Mutating a nanobody against a Streptomycetaceae (2Fe-2S)-binding protein

The target is a (2Fe-2S)-binding protein from Streptomycetaceae: MTDPGPASGDAPTGLLAAVGPYFAVRQGVPGEPPPAGLRPLRELYATGPGSALAERIPLVAERLGTAEPRVAASVLHLGLAARLWSVALGAAVLGAAVPDLHPDRTHAALPPQGPIDLWLPAAGPATRPASAVELRRVVVAENLVPLAAAVRSVTPVSEGLLWGNAASALAGALRVLHQHVCGTRPAAARAAHRFTDDLLALDPLADAGTLTCTGAAGPPAFRRTSCCLYYRVGPGAGICGDCVFDAPPARPARP

The starting nanobody, numbered sequentially along its chain, was: QVQLVESGGRLVQTGGSLRLSCAASGDTFIISVMGWFRQAPGKEREFVAAIRWGDGRTYYADSVAGRFTISRDNAKNTVALQMNSLKPEDTAIYYCAAFDELGFFFNYNYWGQGTQVTVSS

Co-folded model of the target and the binder:
């Protein structure tokens, strides 16, 4: 086994599960092998033809009813980013821990649709306070950077689109977590907002969009500076909630 | 667009059982997770149970684990919540919800009208 990251701690699995499916993880104990059927998360970041993403994107396109691989790739990327941010932000806010999400040690399985299964290696108690810098390291540096490279190796999407997706995913995790805690744990809701503000101020997210508070009790709102392409998914999809556009652009004409 | 129609809420005694049902119609191909939330008077809406559409993996809030069971019938695009060992604390309006890959994070949530469950002493 390679050395684990120095700042990570065990995820608060019960508290995460209580939020919902995108936050739920399995936490390994010392000496426990990964569950059968899960593979190292690093394999999801393989590049080129024959990669997991190359195989998955057509399946997503079929499910969404789109002929455009770029649209499917954007939606898939956004969902994967949302999974990672949900676990990381939830652990930091609910358990004061930066989870070990390193792709060599974390294991995953991709279901046909819906949130991926995640198993985290044993890390023990956290040795440093949770911080935005550490959350950026475990999510962005260790995961989203190689994920972006892998997506771009098989589809022609811009880095700007992918970092906009990453920021939207973080804001979405904040909205879900805020809804979960705002009535009973207002300090946790404030901490979630502060972590998100701090993360959105760090590269590469710094220019991806603007987070606002909407009045005293309103949920956080995010407006991205780039398009996620969701408006191109099937009739009735509309625009995403964070969209740079105020109304759907004209759909491309049928060939 | 997806429309959700709930049924089955009623008054039951403590310790009793109840089964809620939710039927989905419209563009159901976009659904990735479907489940149940509840809202008691004066409280925030809270997660109860969900099922992952592709393979049927289930998720439960701690407060209902072991007592409630979520299931689906793919032939009918229907999700059910079997509620056993009911307690007065389970009294709430129960909402069926469905999410696409983006709805969980972008406010593309599909919700039913809600069905009242009341558990009496």
């Amino acid at each position: 086994m390679t050395d684990p990251g120095p700042a990570s701690g065990d995820a608060p699995t019960g508290l995460l599960a209580a939020v919902g499916p995108y936050f739920a993880v399995r936490q390994g104990v010392p000496g426990e092998p990964p569950p059968a059927g899960l593979r190292p998360l690093r394999e999801l970041y393989a590049t080129g033809p024959g990669s997991a993403l190359a195989e998955r994107i057509p399946l997503v396109a079929e499910r969404l009813g789109t002929a455009e691989p770029r649209v499917a790739a954007s939606v898939l990327h956004l969902g994967l980013a949302a999974r990672l941010w949900s676990v990381a932000l939830g652990a930091a806010v609910l358990g004061a821990a930066v989870p070990d999400l390193h792709p060599d040690r974390t294991h995953a399985a991709l279901p046909p649709q819906g949130p991926i299964d995640l198993w985290l290696p044993a890390a023990g108690p956290a040795t440093r306070p949770a911080s935005a810098v550490e959350l950026r390291r475990v999510v962005v540096a260790e995961n989203l950077v190689p994920l972006a490279a892998a997506v771009r190796s098989v589809t022609p999407v811009s880095e700007g689109l992918l970092w906009g997706n990453a920021a939207s995913a973080l804001a979405g995790a904040l909205r879900v977590l805020h809804q979960h805690v705002c009535g009973t744990r207002p300090a946790a809701a404030r901490a979630a907002h502060r972590f998100t503000d701090d993360l959105l101020a760090l590269d590469p997210l710094a220019d991806a969009g603007t987070l606002t508070c909407t009045g005293a009790a309103g949920p956080p709102a995010f407006r991205r500076t780039s398009c996620c392409l969701y408006y191109r998914v099937g009739p009735g999809a509309g625009i995403c909630g964070d969209c740079v556009f105020d109304a759907p652009p004209a759909r491309p004409a049928r060939p | 667009q997806v429309q959700l129609v709930e049924s089955g809420g009623r008054l039951v005694q403590t310790g009793g059982s109840l089964r809620l049902s939710c039927a989905a119609s419209g563009d159901t191909f976009i659904i990735s997770v479907m489940g149940w939330f509840r809202q008691a008077p004066g409280k925030e809406r809270e997660f109860v149970a969900a099922i992952r559409w592709g393979d049927g993996r289930t998720y439960y809030a701690d407060s209902v684990a072991g007592r409630f069971t979520i299931s689906r019938d793919n032939a009918k695009n229907t999700v059910a919540l079997q509620m056993n060992s009911l307690k007065p604390e389970d009294t709430a309006i129960y909402y069926c919800a469905a999410f696409d890959e983006l709805g969980f994070f972008f406010n593309y949530n599909y919700w039913g009208q809600g069905t009242q469950v009341t558990v009496s002493s």

All structures and binding outcomes here were computed, and none was measured in a laboratory.

The first candidate, D27V+L102V, ranked higher and became the running best. In the binder's CDR1, Val27 only grazed target Pro235, as aspartate had. In CDR3, Val102 kept leucine's packing against target Val75, Leu78 and Tyr230. A smaller hydrophobic side chain seemed sufficient there, but these unchanged contacts did not explain the gain.

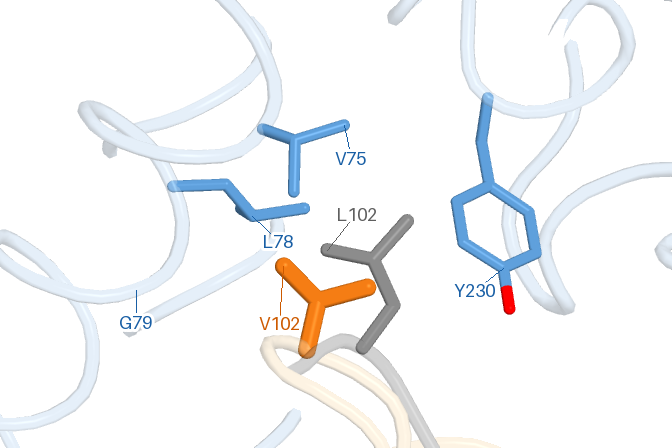
L102V beside target Val75, Leu78 and Tyr230, with the old side chain gray, the new one orange and target residues blue. Only one of the repeated predictions is pictured each time, with dashes for its possible hydrogen bonds; some don't hold up in repeat predictions, and the text doesn't count them.

With S32G+V102L, predicted affinity fell. Gly32 in CDR1 stayed at the edge of the interface, like serine. The binder shifted, and the restored Leu102 reached target Val75 but not Leu78 or Tyr230, while binder Asp100 lost its hydrogen bond to Tyr230. Glycine may have loosened CDR1, though either mutation could have moved the pose.

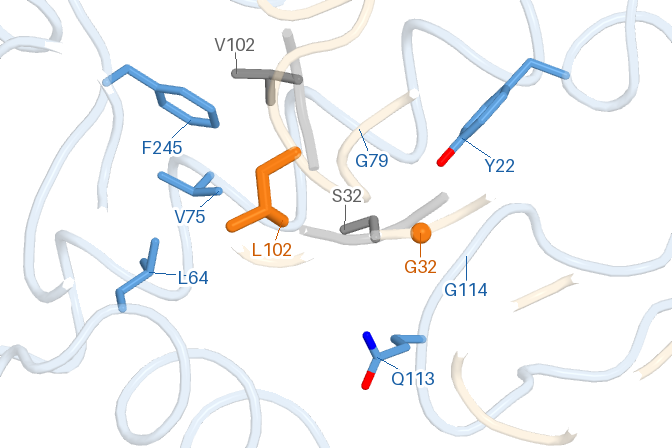
S32G+V102L with target Tyr22, Val75, Gln113 and Gly114.

R52G+D55R ranked far lower, and its complex could not be placed with confidence. In CDR2, Arg52 had lain against target Pro111, Gly114 and Pro115 and formed a salt bridge with Asp117, while binder Asp55 rested on target Pro112. Glycine could replace neither arginine's reach nor its charge, and the second mutation reversed a charge nearby.

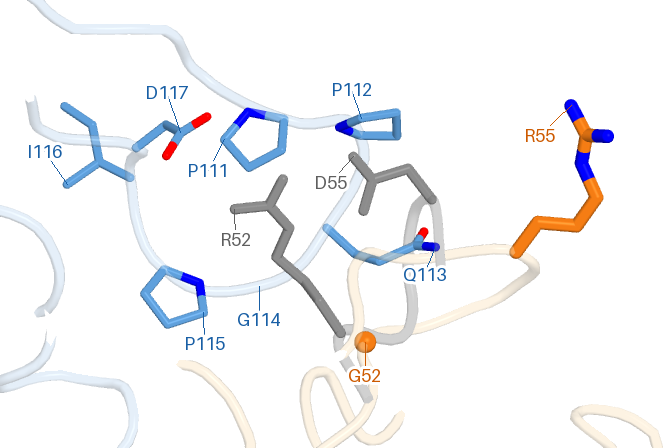
R52G+D55R beside the target stretch from Pro111 to Asp117.

Predicted affinity dropped sharply for Y59I+V102Y. Ile59 in CDR2 lost tyrosine's packing on target Pro21. Tyr102 kept target Val75 but traded Leu78 and Tyr230 for Val60, Leu64 and Arg63, hydrogen bonding to the arginine. The ring may have been too large for valine's site.

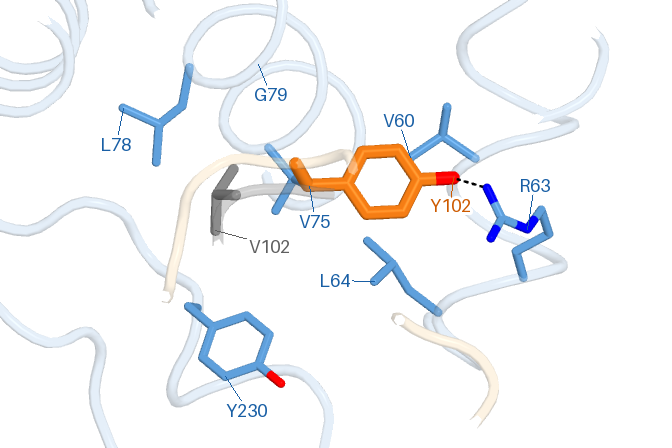
V102Y among target Val60, Arg63, Leu64, Val75, Leu78 and Tyr230.

F29Y+Y108F left the ranking about level, so the running best stayed. Phe29 in CDR1 had packed against target Leu64, Val233 and Gly234. Tyrosine kept Gly234 and made hydrogen bonds to Arg63 and the backbone of Gly234 and Pro235, perhaps an even exchange of hydrophobic for polar contact. Neither ring at CDR3 position 108 touched the target consistently.

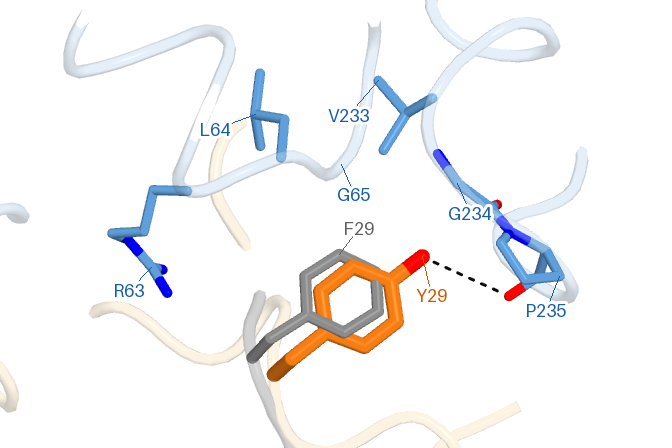
F29Y near target Arg63, Leu64, Val233, Gly234 and Pro235.

G54N+F106L ranked lower. Asn54 in CDR2 gained packing on target Pro112 and Gln113 and a hydrogen bond to the latter, but neighboring binder Trp53 lost its contact with Gln113. In CDR3, Leu106 found no lasting partner where phenylalanine had covered target Leu78, Ser168 and Asp242. The losses apparently outweighed the gains.

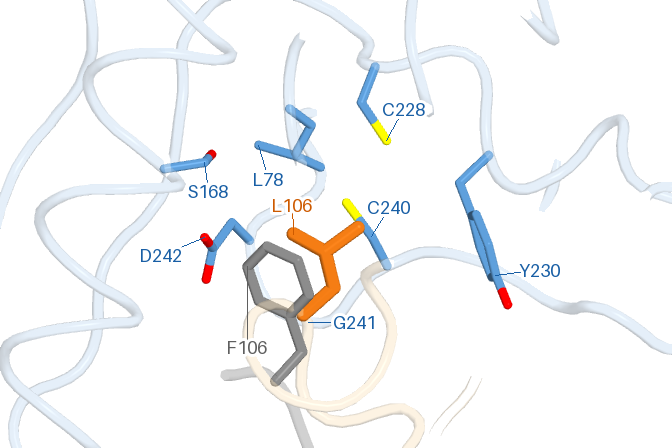
F106L with target Leu78, Ser168 and Asp242.

For W53S+F106G, predicted affinity rose, and this candidate became the running best. Ser53 replaced tryptophan's packing on target Gln113 with a hydrogen bond, and as the pose shifted, binder Ser32 and the backbone of Ile30 also bonded to that glutamine. Gly106 hardly met the target, but binder Phe105 now lay against target Leu78 and bonded to the backbone of Gly241 and Asp242. Glycine may have let CDR3 rearrange in a way leucine had not, although the two mutations were never separated.

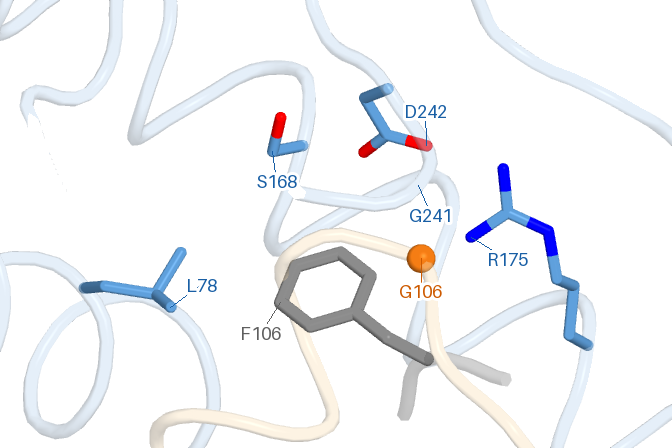
F106G with target Leu78, Ser168, Arg175, Gly241 and Asp242.

V33Y+V102Q ranked much lower. Tyr33 in CDR1 added target Tyr22 to valine's contacts with Pro21 and Pro115, while polar Gln102 lost the packing on target Tyr230. The binder moved, breaking the bonds from its Ile30 and Ser32 to target Gln113. Extra bulk at 33 or polarity at 102 could have been responsible.

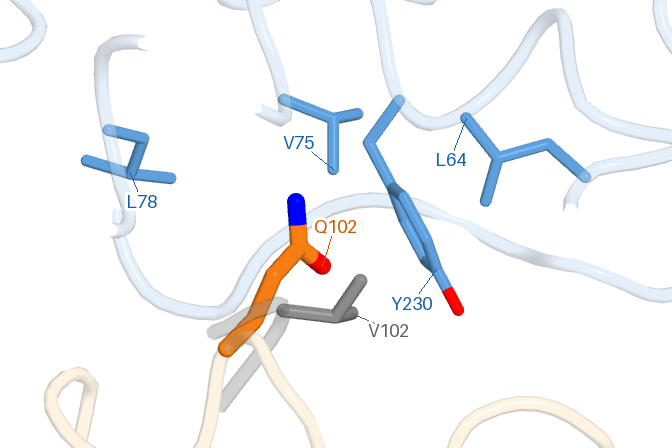
V102Q near target Val75, Leu78 and Tyr230.

Predicted affinity fell with I30F+R52V. Phe30 packed on target Arg63 but lacked isoleucine's backbone hydrogen bonds to Arg63 and Gln113. Short, neutral Val52 gave up the salt bridge to target Asp117. The shifted pose also put binder Asp55 near target Asp117 and binder Arg57 near target Arg83, both probably repulsive pairings.

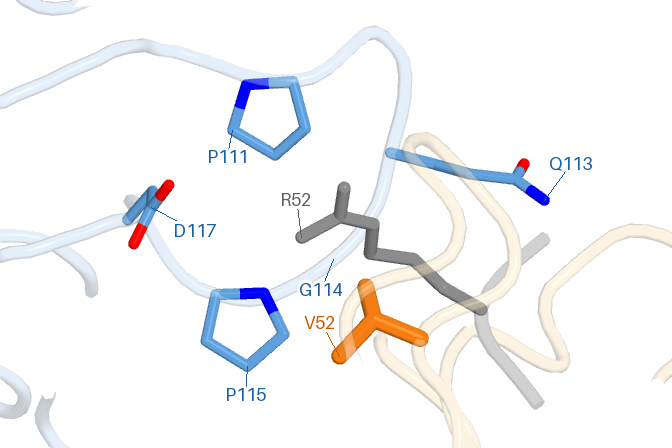
R52V with target Pro111, Gln113, Pro115 and Asp117.

D55T+F105Y ranked far lower and yielded no reliable pose. Binder Asp55 had only packed on target Pro112, whereas Phe105 had nestled among target Leu78, Asn165, Cys228, Tyr230 and Cys240. That largely hydrophobic site may have had no room for a hydroxyl, but the threonine could also have mattered.

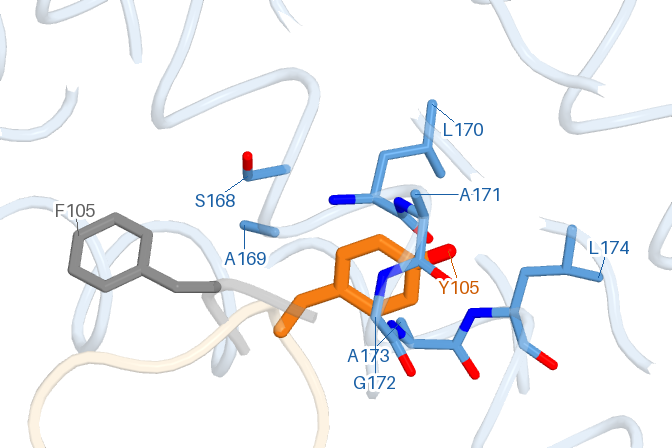
F105Y laid onto the earlier design's pose, with target Ser168 through Leu174.

V102L+Y108R lowered predicted affinity. Leu102 added target Leu78 and Cys240 to its contact with Tyr230. Arg108 left target Arg175, where tyrosine had packed, and hydrogen bonded to Tyr230 and the backbone of Ala237 and Ile239. However, the pose shifted and binder Ile30 and Ser32 let go of target Gln113, so local gains may have come at CDR1's expense.

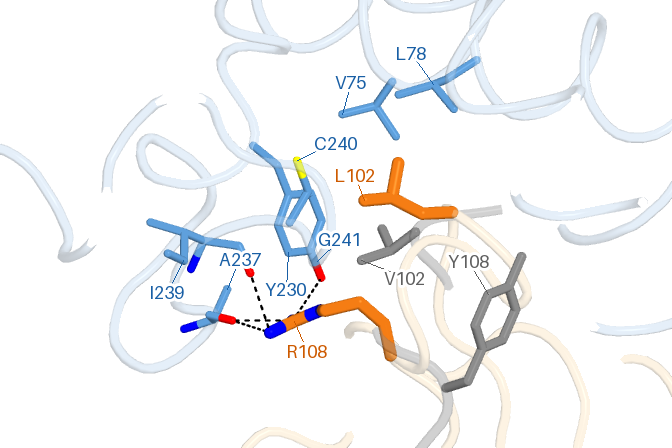
V102L+Y108R with target Leu78, Tyr230, Ala237, Ile239 and Cys240.

For D55E+F105V, the ranking fell steeply and no dependable pose emerged. Glu55 kept the charge but lengthened the side chain that had rested on target Pro112. Val105 was hydrophobic but probably too small to span target Leu78, Cys228 and Cys240 as phenylalanine had.

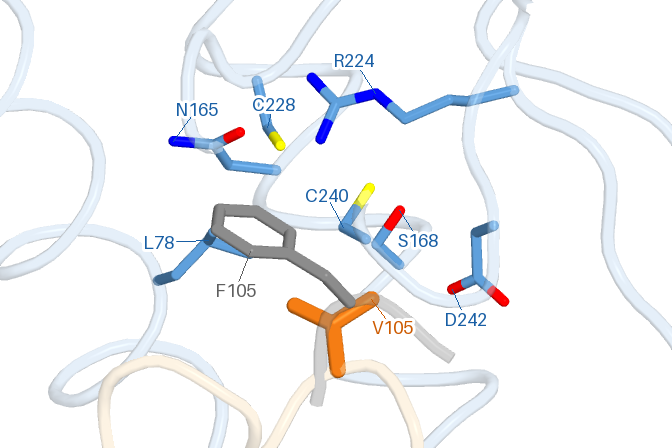
F105V with target Leu78, Asn165, Cys228 and Cys240.

R52F+F104V brought a large fall in predicted affinity. Phe52 packed along target Gln113 to Pro115 but could not pair with Asp117. In CDR3, Phe104 had filled the space among target Tyr22, Leu78, Ala82, Ala169 and Gly172, whereas valine merely brushed Tyr22. Both the missing charge and the vacated space plausibly contributed.

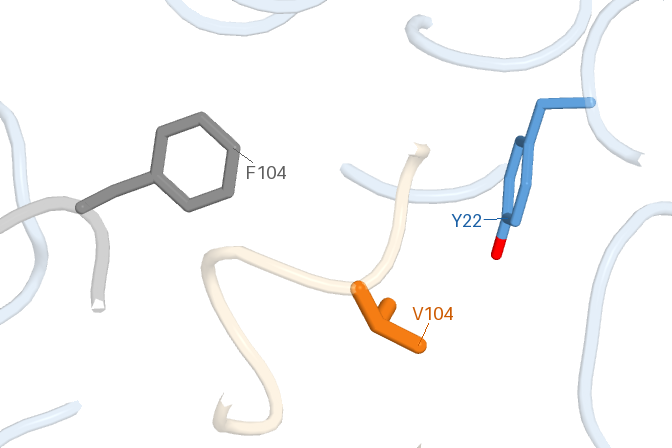
F104V beside target Tyr22, with the old binder laid onto the new pose.

I31L+D55N ranked far lower, with its placement left uncertain. Ile31 in CDR1 had only skimmed target Gln113, and Asn55 removed the charge beside target Pro112 while keeping much the same shape. Such light contacts did not explain so large a drop.

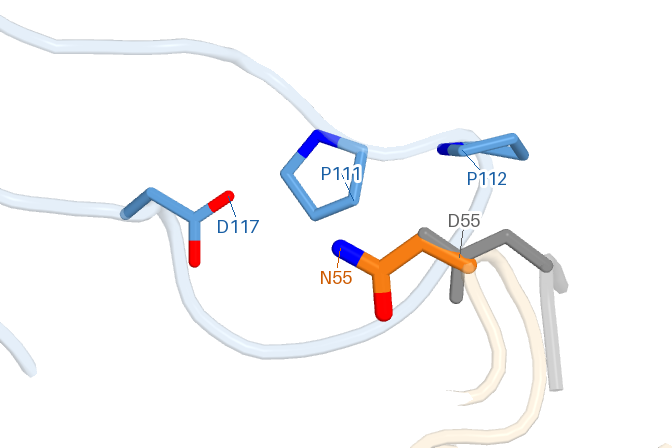
D55N near target Pro111, Pro112 and Asp117.

Predicted affinity fell heavily with F99K+F105L, which also had no trustworthy pose. In CDR3, Phe99 had packed on target Pro21 and Tyr22, a surface unlikely to favor lysine's charge. Leu105 lacked the flat ring that had fitted among target Leu78, Tyr230 and Cys240. Either loss could have unsettled the loop.

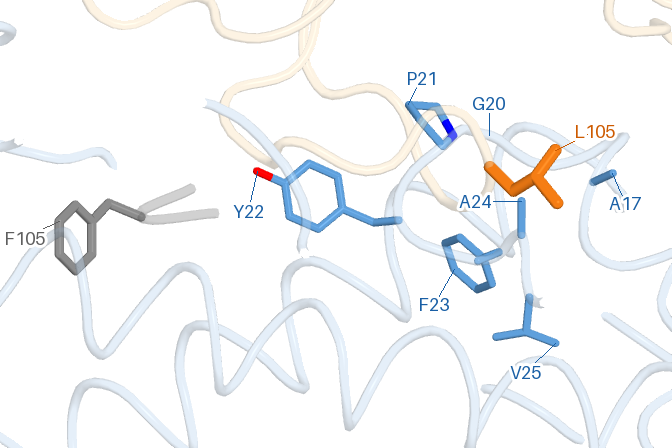
F105L laid onto the earlier design's pose, with target Gly20 through Val25.

D55E+Y108R ranked much lower. Glu55 barely reached target Pro111 and Pro112, Arg108 made no stable contact in place of tyrosine's with target Arg175, and binder Phe29 slipped off target Arg63. Every replacement of binder Asp55 had accompanied a steep fall, hinting at a role in shaping CDR2, though none was tested alone.

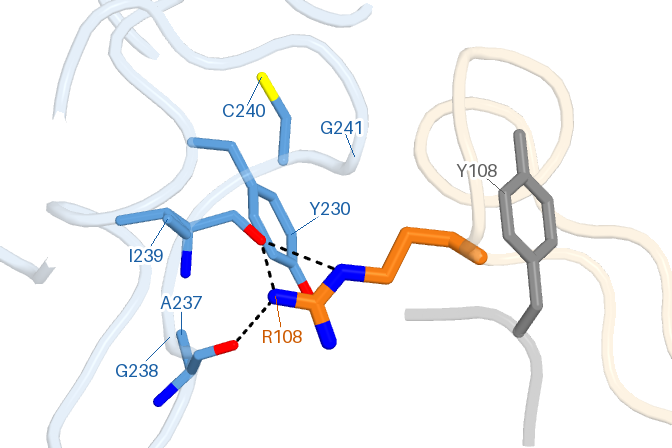
Y108R near target Tyr230, Ala237 and Ile239, with the old binder laid onto the new pose.

The best design overall carried D27V+W53S+L102V+F106G and ranked far higher than the start, with a confidently predicted interface: QVQLVESGGRLVQTGGSLRLSCAASGVTFIISVMGWFRQAPGKEREFVAAIRSGDGRTYYADSVAGRFTISRDNAKNTVALQMNSLKPEDTAIYYCAAFDEVGFFGNYNYWGQGTQVTVSS

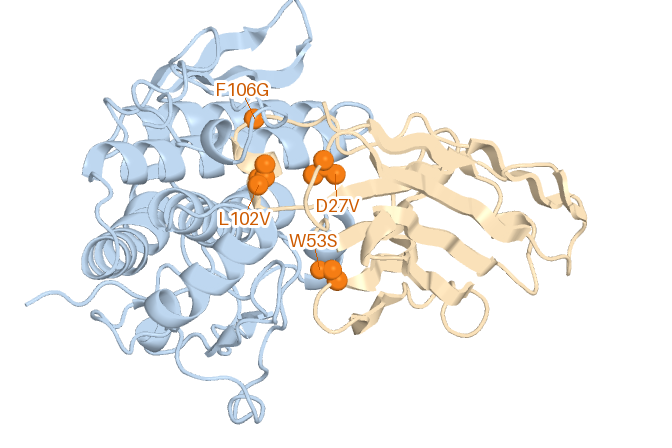
The final complex, with the target pale blue, the binder pale orange and side chains that differ from the start as orange spheres.

With the caveat that mutations always came in pairs, the predictions favor a binder anchored by CDR3 phenylalanines: Phe99 on target Pro21 and Tyr22, Phe104 among Tyr22, Leu78 and Ala169, and Phe105 among Leu78, Cys228, Tyr230 and Cys240. Around them, the binder did best with compact, hydrophobic Val102 against target Tyr230 and glycine at 106. Near target Gln113, the predictions favor the small hydrogen-bonding Ser32 and Ser53, supported by the binder's Ile30 backbone.

They also favor keeping binder Asp55 and pairing binder Arg52 with target Asp117. Binder Asp100 and Glu101 met target Arg63, and framework Glu44 met target Arg185, though these salt bridges were never probed by mutation. The changes to avoid appear to be replacing the CDR3 phenylalanine anchors, putting larger or polar residues at 102, removing the charge at 52, and adding local contacts at the cost of the hydrogen bonds to target Gln113.